Q: What surface does the binder cover? The target is a LytTR family transcriptional regulator from Spirosoma, possibly just one domain of it, and the binder is a 72-residue minibinder.

Target sequence: MTSASAPNAIKLPSISDPVAIDFITYLEGYGNYTRVYQQAKSTPLVISQTLKWFEDQLPAFIRTHKSMMVNPSYVATISQGDDARTIRLKLVDGSWISVSRRRADLVRGKLTTLRR

Starting binder sequence: NERYREASKGLTEKEYRKTLYSLASYAQLLLDKSKAAAKSGDAKEALKLAIENAELNEFIDGFVSGFWDANQ

In silico complex, binder last:
Amino acid sequence: MTSASAPNAIKLPSISDPVAIDFITYLEGYGNYTRVYQQAKSTPLVISQTLKWFEDQLPAFIRTHKSMMVNPSYVATISQGDDARTIRLKLVDGSWISVSRRRADLVRGKLTTLRR
Amino acid sequence: NERYREASKGLTEKEYRKTLYSLASYAQLLLDKSKAAAKSGDAKEALKLAIENAELNEFIDGFVSGFWDANQ
């Protein structure tokens, strides 16, 4: 019987245990590496895969910037600056996530559709 | 960690998620308290809480892994 409750986890290169997707808060691209931030953990995982690779693995996450991707479940607010395309996201833990100007409308739309 | 994988064996998804989120909440509390202790200059308490957070995260990792293996 295929479990409707697939564990919602991802197996990452060089990490022996799968990582709970629900606990990934955001990802940050850094050259050929990606930092994977998790709830309750003080340091991110550093994985030798590009942010693009993670984008393909984590379709529910939102690519906000060439170097940032966020779990929408952790977004608390969308903060708008001087114009409609100057936005950034505040996570429930207080972290700020950059949103590139060209992605602003898409990110706002996705968050409006997925939230609430 | 093999010993921690047994804790999630046989759980339903609902039971697994409930327990997982409770563990994660407690791990976050330990982390917050450790940071607060460090900020107030109590290095011994900060280190103790950081170790407890790390140990709980090892348990959580095994808990996730056990459920993953059982549901593949």

A: It covers the target's loops around Pro7 and from Asp17 to Ala20, a helical stretch bearing Asp22 and Phe23, and a loop from Gln39 to Ser42, mainly using its own second and third helices. The structures are computed, not measured, and each substitution's effect is inferred from how a predictive model rates the interface. Every new design is built on the best so far, the current lead, and compared with it.

Q: What happens with Leu20 to Phe, in the binder's second helix?

A: Predicted affinity is lower, so the starting design remains the current lead. Leu20 rests against the target's Phe23, whereas with Phe the binder can't be placed reliably. A rigid aromatic ring may be too bulky here.

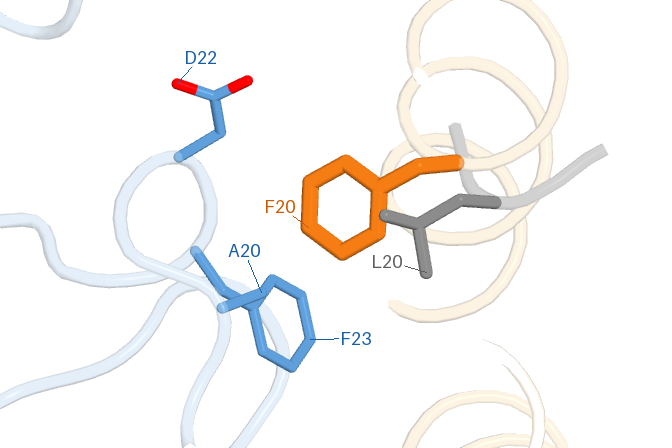
Leu20 to Phe near target Ala20, Asp22 and Phe23, with the old side chain gray, the new one orange and target residues blue. Throughout, dashed lines are the polar contacts of just the one model drawn; the text counts only contacts that most of the models share.

Q: And its neighbor, Tyr21 to Asn?

A: This is predicted to weaken binding, and Tyr stays. Tyr21 hydrogen-bonds to the target's Asp22 and lies against both Asp22 and Phe23. With Asn, the binding arrangement becomes uncertain. Asn can form hydrogen bonds too, but probably lacks the reach and broad surface of the ring.

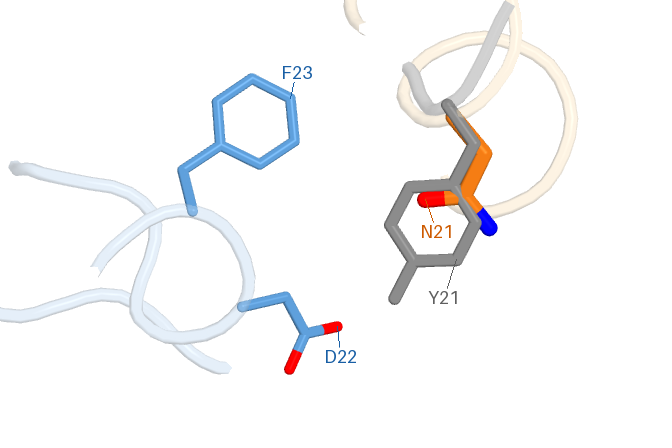
Tyr21 to Asn, with target Asp22 and Phe23.

Q: What about Ser65 to Ala, in the third helix?

A: It is computed to be favorable and becomes the current lead. Ser65 touches the target's Asp17 and Pro18, and Ala keeps the Asp17 contact. The binder's Asp61 also no longer sits close to Asp17. Relief of that repulsion between negative charges may help, as may alanine's preference for helices.

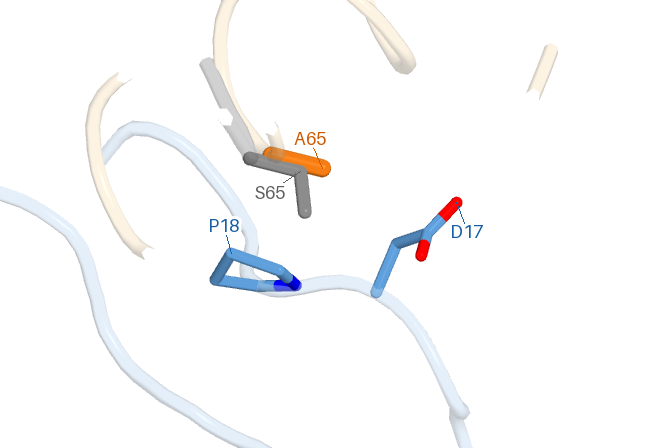
Ser65 to Ala, with target Asp17 and Pro18.

Q: How does Ile60 to Thr fare, in the same helix?

A: Predicted affinity is essentially unchanged, so Ile is retained. Ile60 has no consistent contact with the target, and Thr only grazes the target's Phe23, which suggests the position contributes little directly.

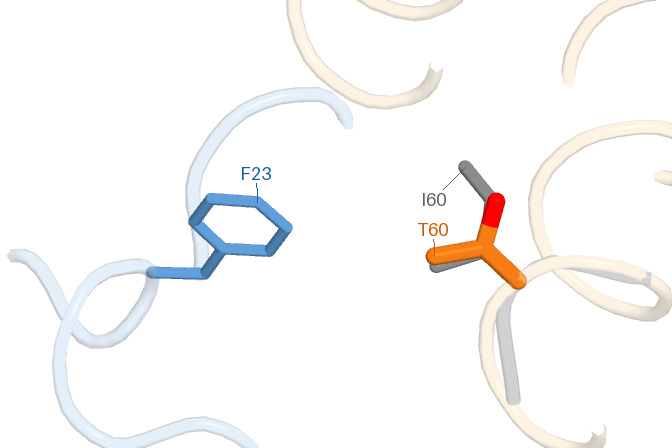
Ile60 to Thr, with target Phe23.

Q: What if Leu20 goes to Ile and Leu56 to Met together?

A: Predicted affinity is higher, and both pass into the current lead. Like Leu, Ile20 sits against the target's Phe23, while position 56, in the third helix, makes no lasting target contact with either side chain. Ile may fit Phe23 better, or Met may settle the binder's own fold, but the contacts don't explain the gain and neither can be credited alone.

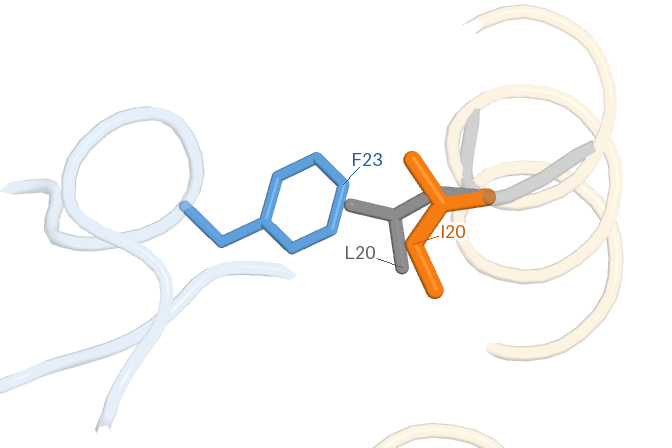
Leu20 to Ile, with target Phe23.

Q: What comes of Arg5 to Gln, in the first helix, with Phe67 to Leu, in the third?

A: The pair is predicted to weaken binding greatly and is dropped. Arg5 forms a salt bridge with the target's Asp17, which neutral Gln cannot replace. Leu67 still meets the target's Pro7, as Phe does, and the binder's Asn71 picks up target Ala6. The lost charge pair is a plausible cause, though this design doesn't separate the substitutions.

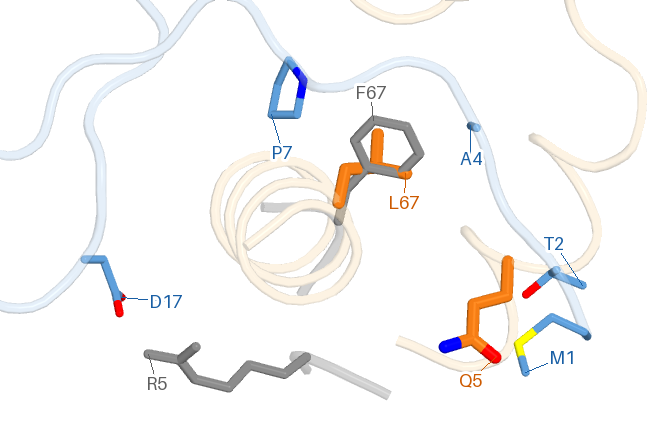
Arg5 to Gln and Phe67 to Leu, with target residues including Met1, Pro7 and Asp17.

Q: How about Leu31 to Met, further along the second helix?

A: That is computed to be unfavorable, and Leu stays. In the current lead Leu31 leans on the target's Ala40, while Met also reaches Lys41 and Ser42. Touching more residues need not mean a better fit, and the flexible Met may cost more to hold in place.

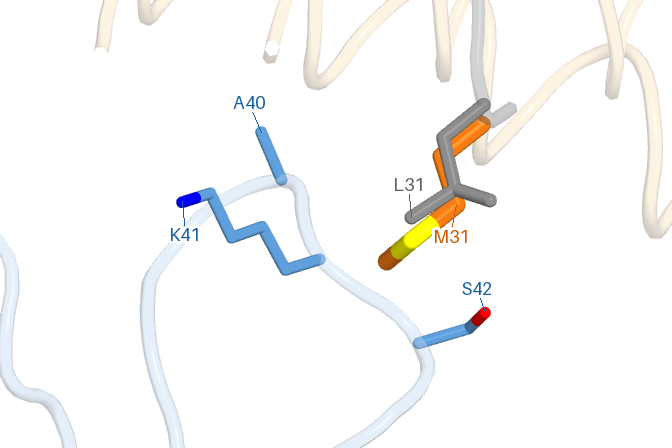
Leu31 to Met, with target Ala40, Lys41 and Ser42.

Q: And Phe67 to Met?

A: Predicted binding holds about level, and the current lead keeps Phe. Either side chain lies against the target's Pro7, and with Met the binder's Tyr16 joins in. An aromatic ring seems dispensable here, which casts more suspicion on the loss of Arg5 in the earlier pair.

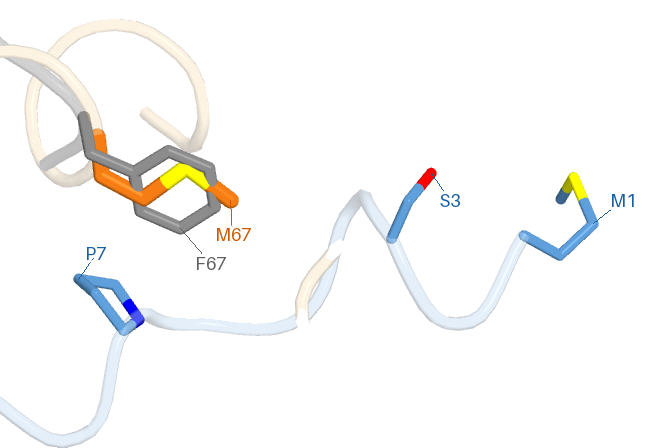
Phe67 to Met, with target Met1, Ser3 and Pro7.

Q: What does Tyr21 to Phe do?

A: It makes no appreciable difference to predicted affinity and isn't adopted. Phe gives up the hydrogen bond to the target's Asp22 but still covers Asp22 and Phe23. Elsewhere, the binder's Trp68 loses touch with target Ala9. Taken with the Asn design, this suggests the ring matters more than the hydroxyl.

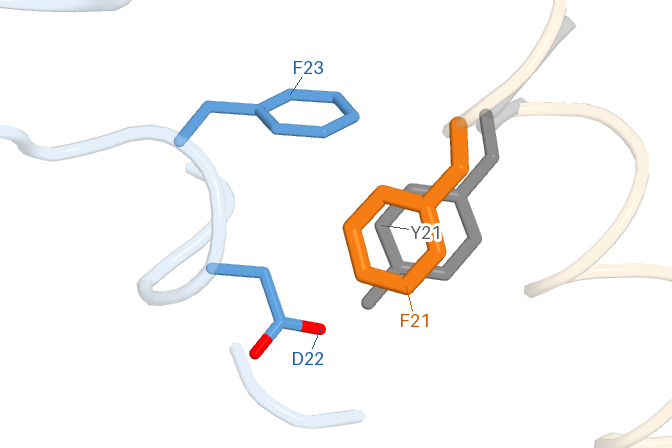
Tyr21 to Phe, with target Asp22 and Phe23.

Q: What about Glu13 to Phe, early in the second helix?

A: Predicted affinity is much lower, so Glu remains. In the current lead Glu13 touches the target's Met1, whereas Phe only brushes the stretch from Ser5 to Asn8. A large nonpolar ring may be poorly accommodated beside this probably flexible end of the target, but the contacts hardly account for so big a drop.

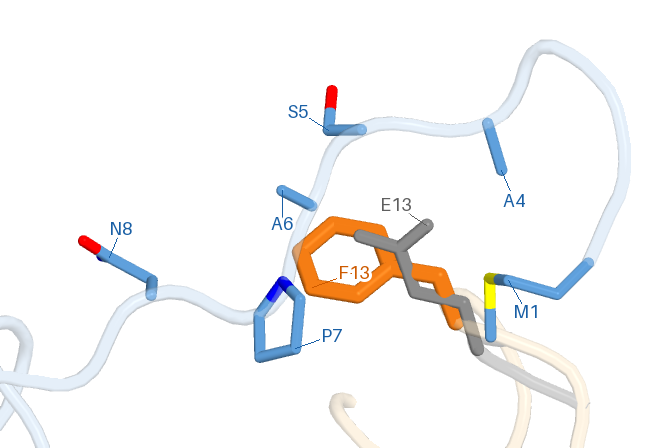
Glu13 to Phe, with target Met1 and Ala4 through Asn8.

Q: How does Tyr21 to Trp fare alongside Asn53 to Arg, in the third helix?

A: Together they are computed to be highly unfavorable, and neither is kept. The model no longer settles on a placement for the binder. The substitutions remove both Tyr21's fit against the target's Asp22 and Phe23 and Asn53's hydrogen bond to the backbone of target Ala40. Both new side chains are larger, and either could crowd its site.

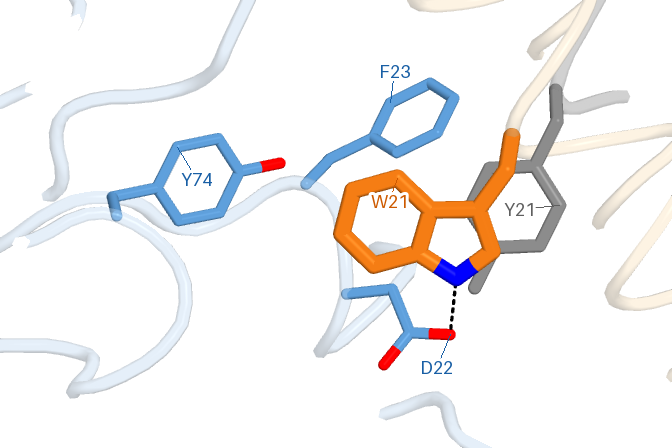
Tyr21 to Trp, with target Asp22, Phe23 and Tyr74.

Q: And Asn71 to Trp, at the binder's far end?

A: This substitution is predicted to weaken binding and is set aside. Asn71 touches the target's Met1 and Pro7, while Trp shifts to Ala6 and Pro7. Perhaps this edge offers no pocket to bury so large a ring.

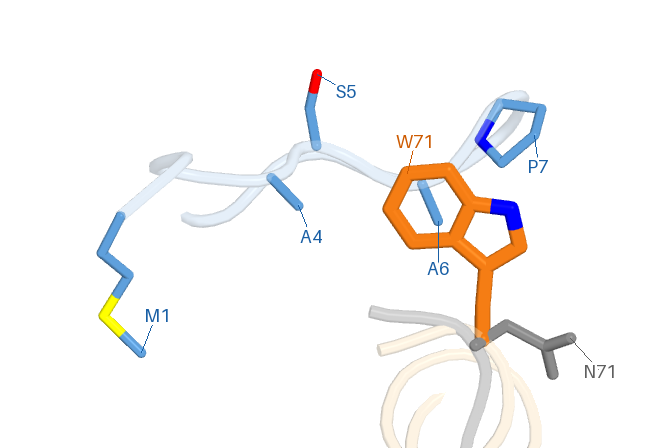
Asn71 to Trp, with target Met1 and Ala4 through Pro7.

Q: What happens with Ala27 to Ile, in the second helix, plus Val64 to Pro, in the third?

A: Predicted affinity is far lower, and the current lead stands. Ala27 just skims the target's Ala40, and Val64 rests on target Ala20, but the new design has no dependable modelled position. Proline tends to disrupt helices, and Ile could crowd the target loop, so either or both may be responsible.

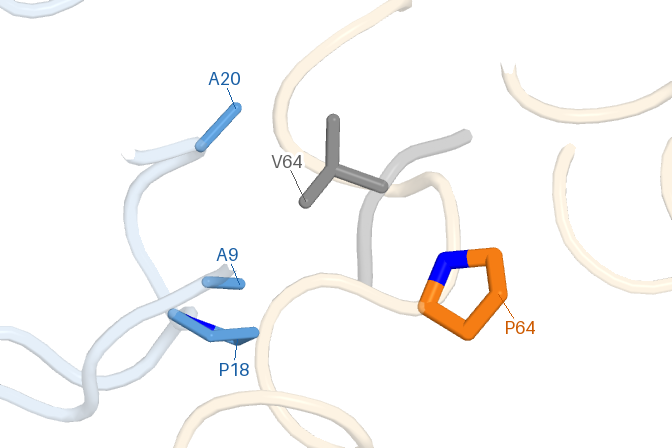
Val64 to Pro, laid onto the earlier design's pose, with target Ala9, Pro18 and Ala20.

Q: What about Ala65 to Val combined with Phe67 to Met?

A: The combination is predicted to weaken binding sharply and isn't carried forward. Val65 touches the target's Pro18 as well as Asp17, Met67 loses its hold on Pro7, and the binder's Trp68 gains a contact with target Lys11. Since Met67 alone changes little, Val is the likelier cause, at least in this pairing. Its branched side chain may nudge the helix out of position.

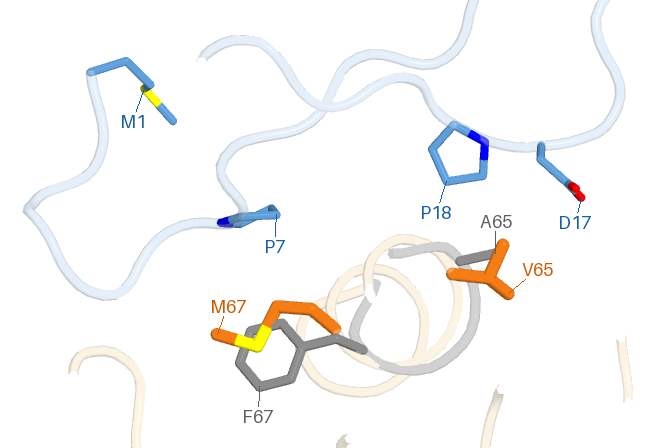
Ala65 to Val and Phe67 to Met, with target Met1, Pro7, Asp17 and Pro18.

Q: How does Leu31 to Lys turn out?

A: Predicted affinity is lower, and Leu is retained. Lys keeps the contact with the target's Ala40 and adds a hydrogen bond to the backbone of Lys41, apparently without net benefit. Like Met, it is long and flexible, so the more compact Leu may simply suit this loop better.

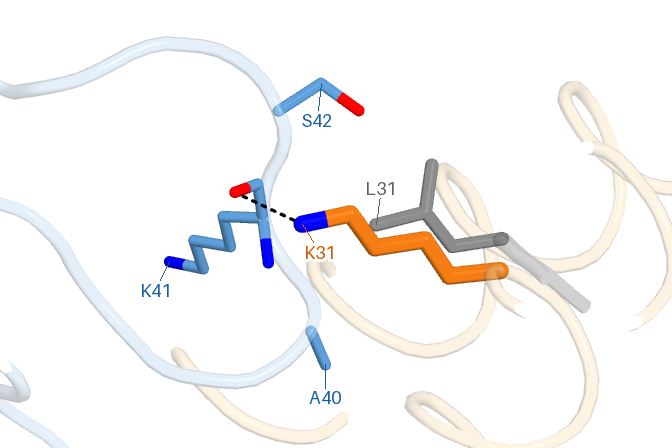
Leu31 to Lys, with target Ala40, Lys41 and Ser42.

Q: And Asn57 to Gln with Asn71 to Phe, both in the third helix?

A: This design is computed to be strongly unfavorable and is discarded. Asn57 hydrogen-bonds to the backbone of the target's Ala40 and lies against Lys41, while Asn71 meets target Met1 and Pro7. After the substitutions, the predicted complex is unreliable. The longer Gln could misplace the hydrogen-bonding amide, and Phe may share Trp's difficulty at position 71, but their effects can't be separated.

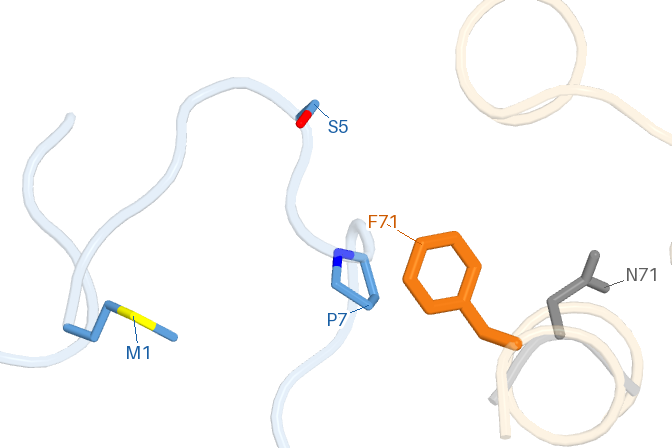
Asn71 to Phe, with target Met1, Ser5 and Pro7.

Q: What if Asn57 goes to Ser and Ala65 to Leu?

A: Predicted affinity is again much lower, and both are left behind. No clear binding arrangement emerges. Ser may be too short to reach the backbone of the target's Ala40, and Leu too large for the place Ala occupies against target Asp17. Either could explain the result.

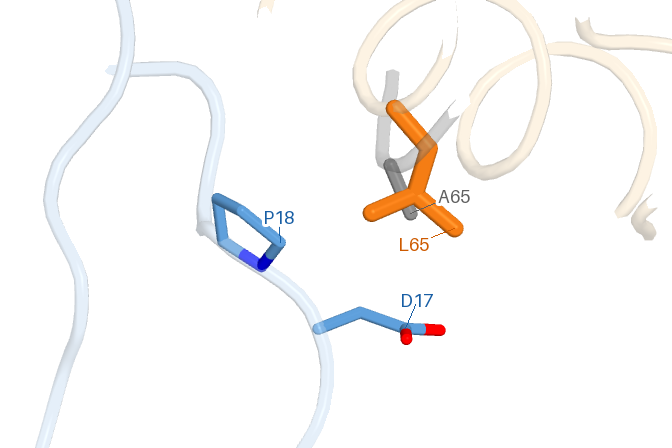
Ala65 to Leu, with target Asp17 and Pro18.

Q: What about Ala24 to Val, in the middle of the second helix?

A: It is predicted to strengthen binding greatly and becomes the current lead. Ala24 touches the target's Phe23, while Val reaches both Phe23 and Gln39, and the binder's Gln28 gains a hydrogen bond to Gln39. The added methyl groups seem to fill a gap between the target's helix and loop, perhaps steadying Gln39 for that bond.

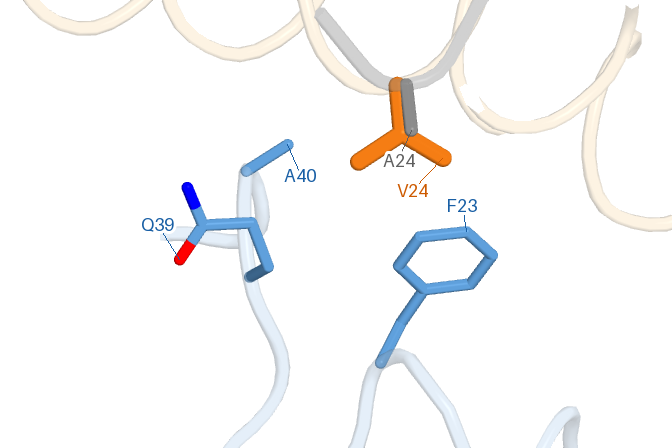
Ala24 to Val, with target Phe23, Gln39 and Ala40.

Q: And Trp68 to Met, in the third helix?

A: The substitution is computed to be unfavorable, so Trp stays. Trp68 spans the target's Pro7 and Pro18. Met keeps Pro18 but trades Pro7 for Ala9, while the binder's Gln28 settles against target Gln39. Prolines stack well on aromatic faces, and a slender Met probably can't bridge them as Trp does.

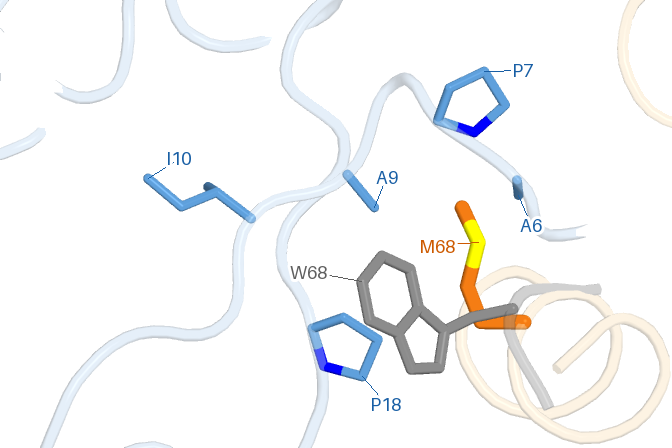
Trp68 to Met, with target Ala6, Pro7, Ala9, Ile10 and Pro18.

Q: Which design comes out best overall?

A: The one carrying Leu20 to Ile, Ala24 to Val, Leu56 to Met and Ser65 to Ala. Its predicted affinity is much higher than the starting design's, and its interface is modelled with confidence.

Final binder sequence: NERYREASKGLTEKEYRKTIYSLVSYAQLLLDKSKAAAKSGDAKEALKLAIENAEMNEFIDGFVAGFWDANQ

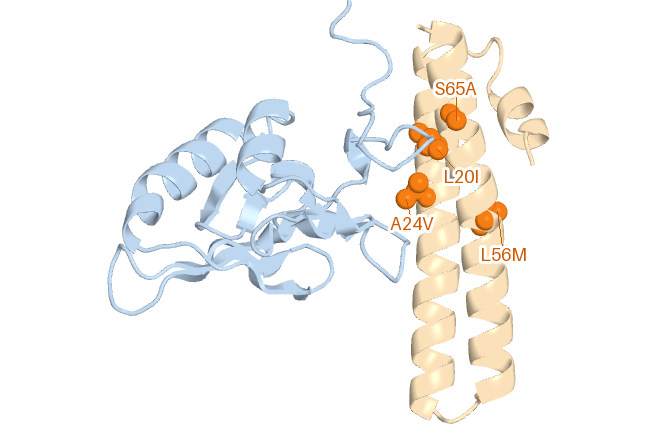
The final complex, with the target pale blue, the binder pale orange and side chains that differ from the start as orange spheres.

Q: So what does this target want from a binder?

A: The predictions favor close nonpolar packing around the target's Phe23: an aliphatic side chain such as Ile at binder position 20, a Tyr or Phe ring at 21, and Val at 24, reaching to target Gln39. Over the target's prolines they favor Trp68, with Phe or Met at 67, and beside target Asp17 a small Ala at 65. Binder Leu31 suits the Ala40 loop, and Val64 covers target Ala20.

Polar contacts surround this packing in the model. The binder's Gln28, Asn53 and Asn57 hydrogen-bond to the target's Ala40 backbone, and Gln28 also to Gln39. Binder Arg5, Arg17 and Asp61 pair with target Asp17, Asp22 and Lys41, respectively. These look worth preserving, though none is changed on its own.

The predictions disfavor large rings at binder positions 13, 20 and 71, Asn at 21, and long, flexible side chains at 31 or in place of Trp68. On the weaker evidence of paired substitutions, they also argue against extra bulk at 65 and proline within the third helix.